The target is the UPF0342 protein LBA1592: MINIYDSANKLAEDLTQTDQYKALADAVKVVQEDAESAALFKKMDELQTKIMQSQQTGQPLSEEDQQAYKDLNDQVQNNKQIVSLLQTEQSLYELLNDIQKTYSKPINDLYEDLRK

The starting minibinder is: SIEQEIMEELEPKIAKAEEAIAEAEAAYEASGGDPKIAARIDELKLILLFLILSFRQAFKTYEYNNQ

Co-folded model of the target and the binder:
């Protein structure tokens, strides 16, 4: 019996069994358990927000935030736990994008001849 | 979504920056430590971090909008 929401729940369960999800889950745990890495993760989140605000307003980053960015860059390069986290995030996005393309294909196929 | 389009644009830029860094690091080793190549590697790493943070912000926004 096919219920689309059962299939979605099954997909979510199967996602947690993938190498990509497991690698990210491990990387998150390692960062959570290391105070230095957890603090660096928080700095990354804070600076991400400021970068977005700067792009939205067209206002350049302050000199203080520019220095924080350079300091963050040095710290990230020297923290293998954060590097691993960033790499595993990218891998999971690739998987999620592939899944989205898969379930979108039948819908895209419906319109194929109309758009020719 | 706008966030998916941003991430799809950033993904190849991140890959290109990573490739450029790997090539520059190989050139740095082959040169015996040329400081001009080291400075280029530093610049590329700053660019890479900017791209990664932009990607992570787009991904965070995408996850929020899909709850």
């Amino acid at each position: 019996m096919i219920n689309i929401y059962d299939s979605a729940n099954k997909l979510a369960e199967d996602l947690t069994q993938t190498d990509q999800y497991k690698a990210l889950a491990d990387a998150v745990k390692v960062v959570q358990e290391d105070a230095e890495s957890a603090a660096l993760f928080k700095k990354m989140d804070e600076l991400q927000t400021k970068i977005m605000q700067s792009q939205q307003t067209g206002q350049p980053l302050s000199e203080e935030d520019q220095q924080a960015y350079k300091d963050l860059n040095d710290q990230v390069q020297n923290n293998k736990q954060i590097v691993s986290l960033l790499q595993t995030e990218q891998s999971l996005y690739e998987l999620l994008n592939d899944i989205q393309k898969t379930y979108s294909k039948p819908i895209n196929d419906l319109y194929e001849d109309l758009r020719k | 979504s706008i966030e998916q389009e941003i991430m799809e644009e950033l993904e190849p830029k991140i890959a290109k920056a990573e490739e450029a860094i790997a090539e520059a690091e190989a050139a740095y080793e082959a040169s015996g430590g040329d400081p001009k190549i080291a400075a280029r590697i530093d610049e590329l790493k700053l660019i890479l971090l900017f791209l990664i943070l932009s990607f992570r912000q787009a991904f965070k926004t995408y996850e929020y909008n899909n709850q």

Every structure and outcome here reflects how a prediction model sees the interface, and none is a lab measurement.

M7F+Q57R is computed to be unfavorable against the starting design. In the starting binder, Met7 on helix 1 rests against target Tyr93, and Gln57 on helix 2 lies against target Gln48 and Met52. The mutant cannot be placed reliably. Either larger side chain may crowd the interface, but their effects cannot be separated.

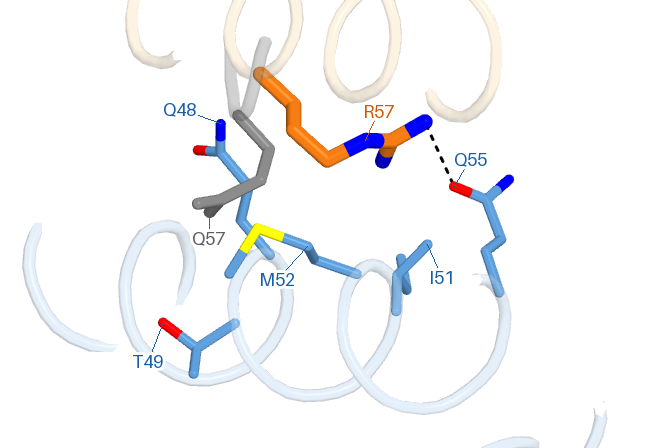
Q57R near target Gln48, Ile51 and Met52, with the old side chain gray, the new one orange and target residues blue. Here and below, any dashes link polar atoms that lie close in one sampled model; the description keeps to bonds found in a majority of the models.

With F55D+Q57R+F59L, computed binding goes down sharply. On binder helix 2, Phe55 and Phe59 both cover target Tyr93, and Phe59 also reaches target Leu96. The mutant has no dependable pose. Removing both rings and putting a carboxylate beside the tyrosine is plausibly costly, although Arg57 may contribute too.

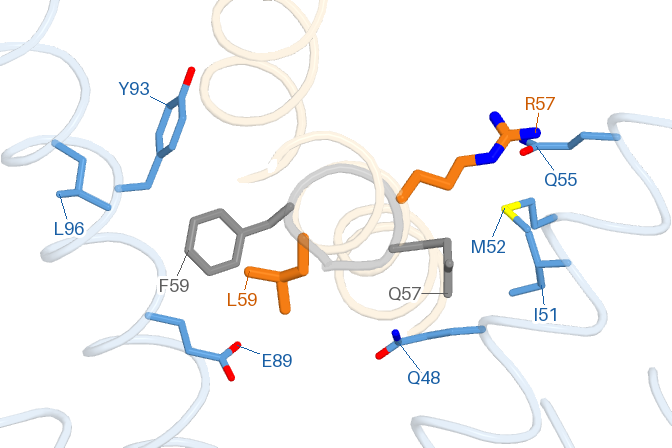
Q57R and F59L, overlaid on the earlier pose, with target Gln48, Met52, Tyr93 and Leu96.

L53F alone is computed to be unfavorable. The binder's Leu53, on helix 2, nestles among target Met44, Gln48 and Ile51. With phenylalanine there, the binder's placement becomes uncertain, which suggests that a rigid ring fits this space poorly despite being hydrophobic.

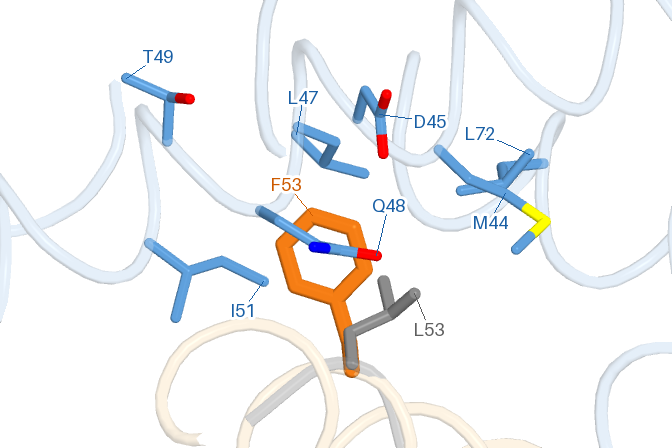
L53F, overlaid on the earlier pose, with target Met44, Gln48 and Ile51.

Computed binding goes up with L46S, which becomes the running best. Leu46 on binder helix 2 lies against target Tyr69 and Asn73, with a backbone hydrogen bond to Tyr69, whereas serine only grazes target Asn73 and Gln77. The binder shifts, giving up some contacts while its Leu49 reaches target Gln77 and its Leu53 gains target Leu86 and a backbone hydrogen bond to target Gln48. The smaller side chain probably lets the helix settle differently.

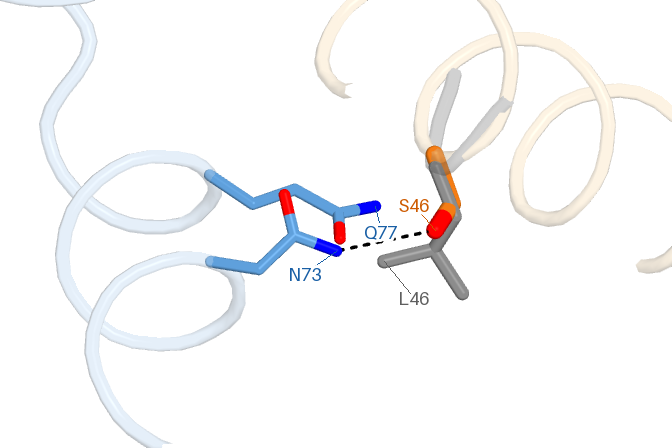
L46S beside target Asn73 and Gln77, with the old binder overlaid on the new pose.

F55Y+F59R leaves computed binding about the same and is not kept. Both new side chains stay against target Tyr93, and the binder's Tyr55 retains target Gln90 while adding a hydrogen bond to target Asn97. Losses elsewhere, including binder Tyr64's contact with target Gln56, may offset that gain.

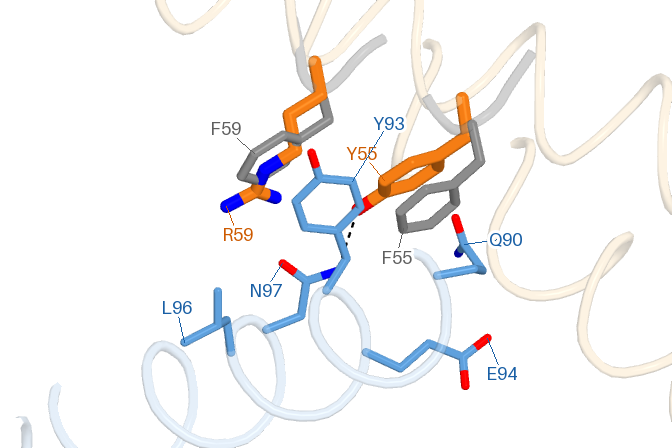
F55Y and F59R with target Gln90, Tyr93 and Asn97.

The mutant L49M+R56V+F59L is computed to be unfavorable. Arg56 on binder helix 2 forms salt bridges with target Asp45 and Glu89, hydrogen-bonds to target Gln48 and leans on target Phe41. Valine trades all of this for contact with target Leu86. The binder's Met49 and Leu59 still meet the target, so the missing arginine is the likeliest cause.

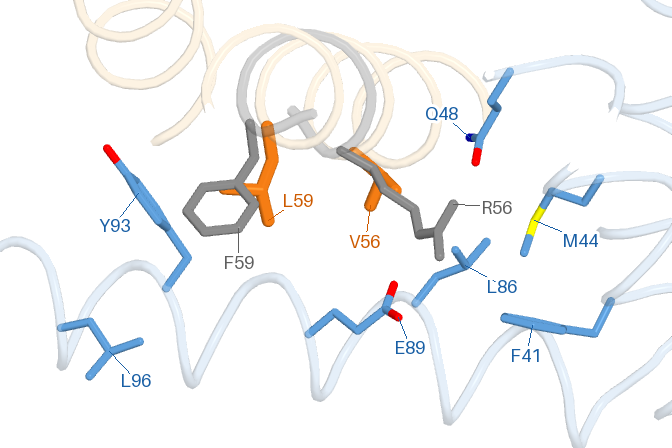
R56V and F59L with target Phe41, Gln48, Leu86, Glu89 and Tyr93.

Q4Y+L49M is computed to be neutral, and the running best stands. On binder helix 1, Gln4's hydrogen bond to target Gln100 gives way to a tyrosine resting on target Asn97. On helix 2, Met49 extends to target Val83 and Leu86, but binder Leu53 loses Leu86, so packing seems merely redistributed.

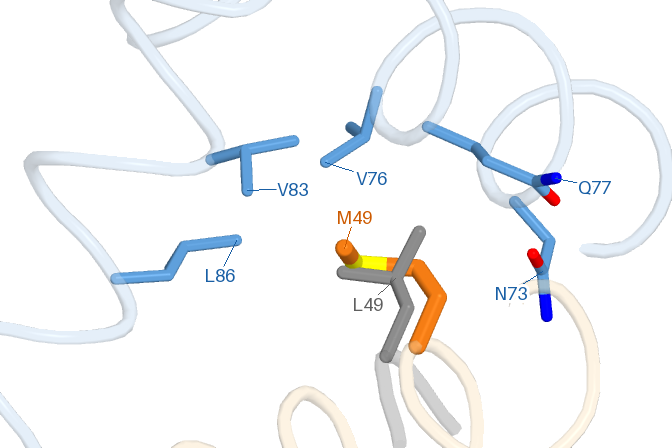
L49M among target Asn73, Val76, Gln77, Val83 and Leu86.

For F55Q+Y64R, computed binding goes down. Glutamine at binder position 55 keeps target Tyr93 but loses target Gln90. Near the end of helix 2, Tyr64 lies against target Met52 and Gln56, while arginine finds no lasting partner. Either site may prefer the broad face of an aromatic ring.

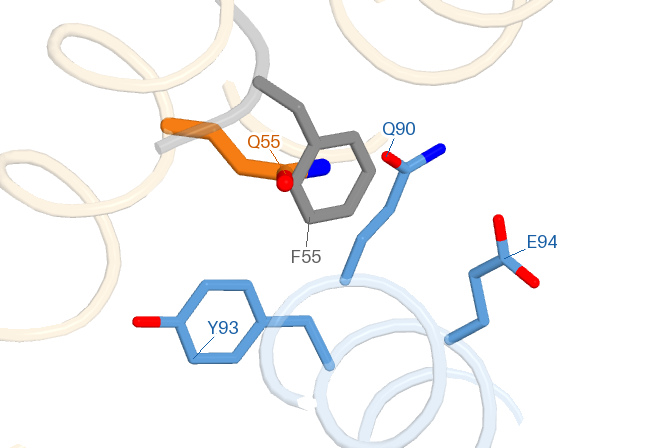
F55Q with target Gln90, Tyr93 and Glu94.

E11D+Q57Y+Y64F is computed to be unfavorable. In the running best, Gln57 fits against target Gln48 and Ile51 and hydrogen-bonds to the Gln48 backbone. The mutant's pose is too uncertain to read. The replacements at binder positions 11 and 64 are conservative, which makes the bulky Tyr57 a reasonable but unproven suspect.

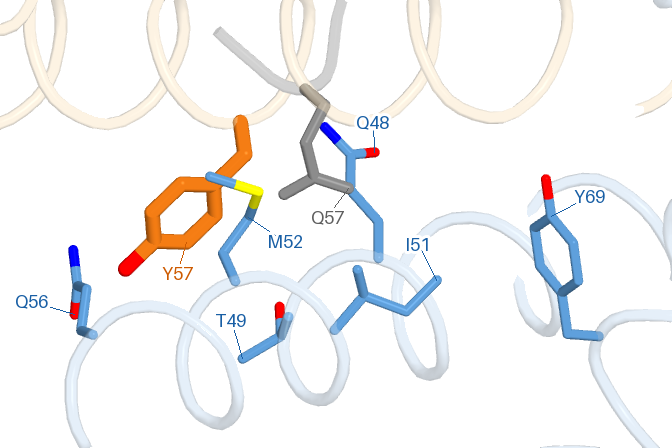
Q57Y with target Gln48, Ile51, Met52 and Tyr69.

L53H+R56H sends computed binding far down. The binder's Leu53 contacts the hydrophobic target residues Met44 and Leu86, one turn from Arg56 and its salt bridges. No trustworthy pose emerges for the mutant. Histidine is more polar than leucine, and shorter than arginine and mostly uncharged, so it probably fills neither role.

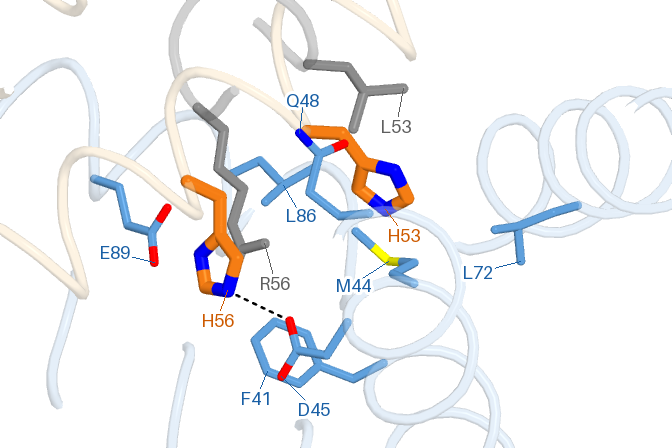
L53H and R56H with target Met44, Asp45, Leu86 and Glu89.

With E11R, computed binding is essentially unchanged, so the replacement is not carried forward. Glu11 on binder helix 1 only skims target Glu94 and Asn97, while arginine makes a salt bridge to the former and a hydrogen bond to the latter. These attractive contacts bring no net gain, perhaps because ordering a long, well-solvated side chain has its own cost.

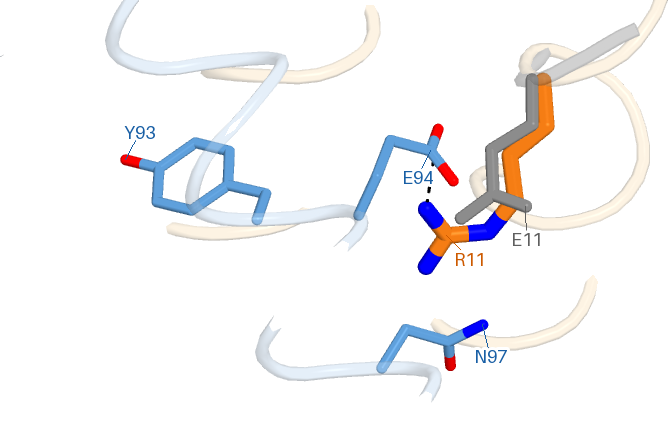
E11R with target Tyr93, Glu94 and Asn97.

Computed binding goes down for L53M+R56M+N65L. The binder's Met53 keeps target Met44, and position 65 has little contact before or after. Its Met56 lies against target Leu85, Leu86 and Glu89 but cannot form salt bridges. Hydrophobic length appears to be no substitute for arginine's charge, though this mutant does not isolate that effect.

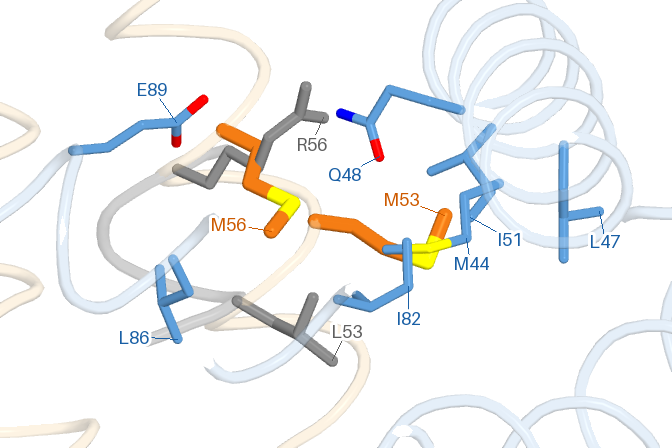
L53M and R56M with target Met44, Leu47, Gln48, Leu86 and Glu89.

On its own, Q57D is computed to be unfavorable. Aspartate loses glutamine's hydrogen bond to the target Gln48 backbone and its contact with target Ile51. Binder Lys60 and Thr61 also part from target Thr49 and Met52, respectively. A short, charged side chain seems ill suited to this partly hydrophobic patch.

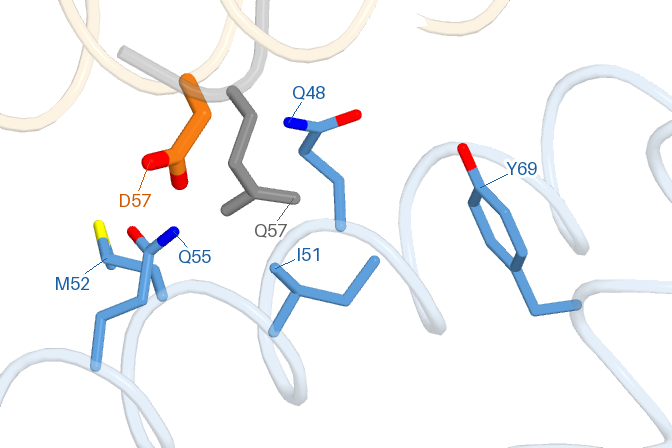
Q57D with target Gln48, Ile51, Met52 and Gln55.

With E8M+K45R+K60S, computed binding goes down. Glu8 on binder helix 1 pairs with target Lys101, and Lys60 on helix 2 pairs with target Asp45, whereas binder Lys45 hardly reaches the target. The mutant has no well-defined placement, but losing those charge pairs is a plausible explanation.

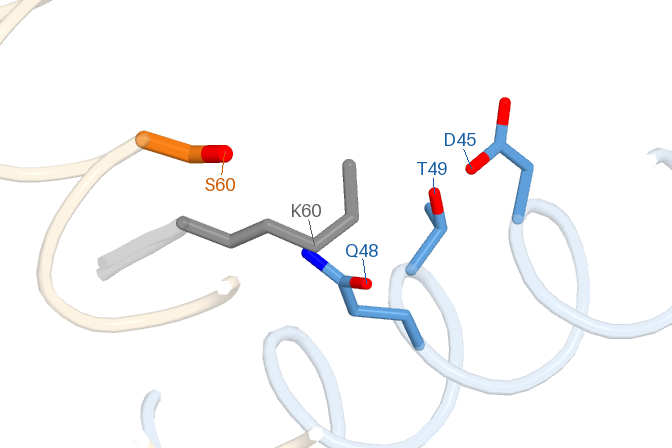
K60S with target Asp45, Gln48 and Thr49.

I52L is computed to be strongly favorable and joins L46S in the running best. Ile52 on binder helix 2 contacts target Leu86. Leucine keeps that contact and adds target Gln87, which also gains a hydrogen bond from binder Glu18. The two side chains are the same size, so shape is the likely reason: branching farther from the backbone may seat the binder better against this target helix.

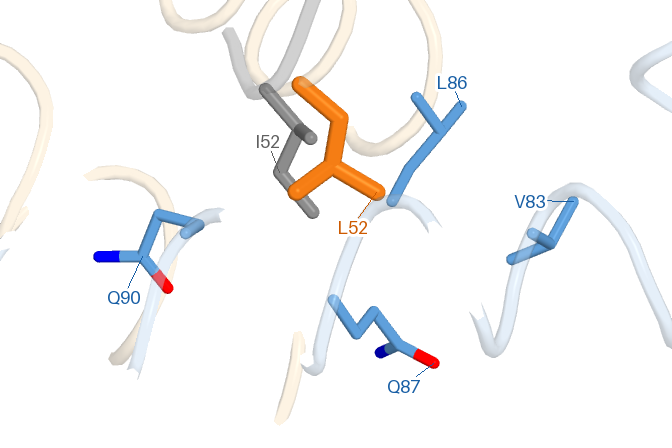
I52L with target Val83, Leu86, Gln87 and Gln90.

Computed binding goes up with E11K+L49A, and both replacements are carried forward. Lysine at binder position 11 removes a negative charge close to target Glu94. Alanine at 49 keeps target Val76 and Gln77, while binder Lys45 gains Gln77 and binder Ser46 forms a backbone hydrogen bond to target Asn73. Relieved repulsion, a closer approach of helix 2, or both could be responsible.

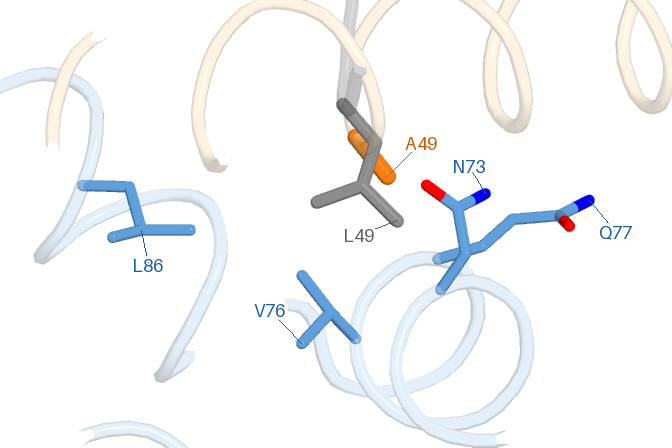
L49A with target Asn73, Val76, Gln77 and Leu86.

The reversal L52I is computed to be unfavorable, so leucine stays. Isoleucine touches target Val83 and Leu86 but gives up target Gln87, and binder Ala49 loses target Val76. The predicted preference for leucine thus holds in a second background.

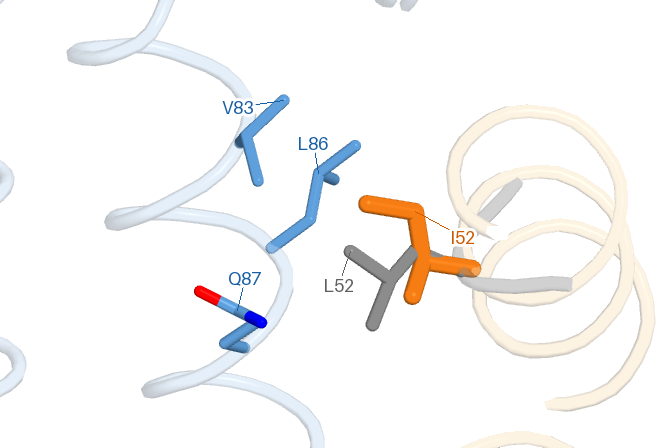
L52I with target Val83, Leu86 and Gln87.

K11S+Q57L+F59R is computed to be favorable and becomes the running best. The binder's Ser11 hydrogen-bonds to target Glu94, which lysine only rests against. Its Leu57 gives up glutamine's hydrogen bond but adds target Met52 to its contacts with target Gln48 and Ile51. Its Arg59 stays on target Tyr93 and gains a salt bridge with target Glu89. Each looks chemically suitable, but none can be credited alone.

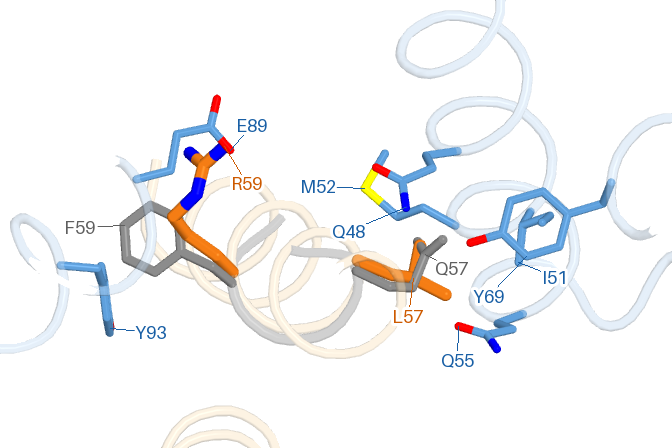
Q57L and F59R with target Gln48, Ile51, Met52, Glu89 and Tyr93.

With L48I+L53A+R56A, computed binding goes down steeply. Binder position 48, on helix 2, is marginal to the interface either way. Ala53 keeps the backbone hydrogen bond to target Gln48 but loses target Met44, Leu72, Asn73 and Val76, and Ala56 loses the salt bridges to target Asp45 and Glu89. Together the truncations probably hollow out the middle of the interface.

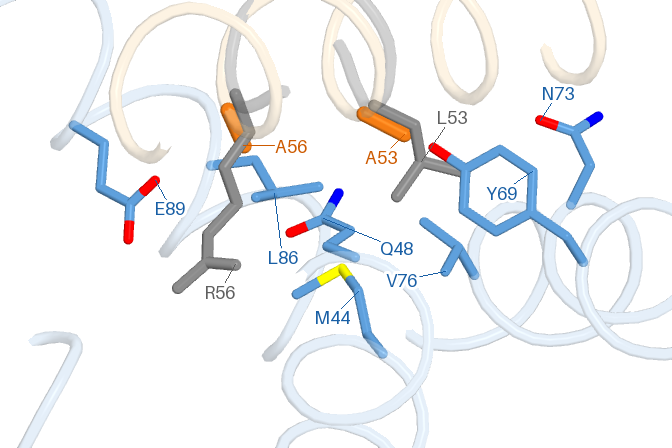
L53A and R56A with target Met44, Gln48, Asn73, Val76, Leu86 and Glu89.

The best design overall carries E11S+L46S+L49A+I52L+Q57L+F59R. Its interface is confidently predicted, and its computed binding is far above that of the start. Its sequence is: SIEQEIMEELSPKIAKAEEAIAEAEAAYEASGGDPKIAARIDELKSILAFLLLSFRLARKTYEYNNQ

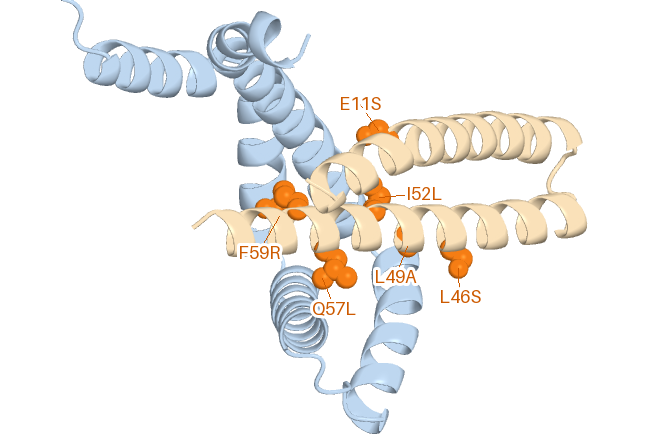
The final complex, with the target pale blue, the binder pale orange and side chains that differ from the start as orange spheres.

The predictions favor a binder whose helix 2 carries most of the interface, centered on Leu52, Leu53 and Arg56. Leucine is preferred to isoleucine at 52, against target Leu86 and Gln87, and to phenylalanine at 53, by target Met44. Arginine at 56 spans target Asp45 and Glu89. Every mutant lacking it is computed to be unfavorable, although each carries other replacements as well.

Around that center, the predictions favor a small serine at binder position 46 and accept alanine at 49, facing target Asn73, Val76 and Gln77. Leucine suits position 57, beside target Ile51 and Met52, whereas mutants with a charged or aromatic residue there fare worse. The favored designs keep aromatic rings at binder positions 55 and 64, and either phenylalanine or arginine at 59 over target Tyr93.

At the edges, they retain binder Glu8 and Lys60 opposite target Lys101 and Asp45, and the best has an uncharged polar residue at 11, beside target Glu94. The changes most clearly to avoid, judging by the predictions, are those that remove binder Leu53 and Arg56 together, or that strip both rings from target Tyr93 while adding charges at binder positions 55 and 57.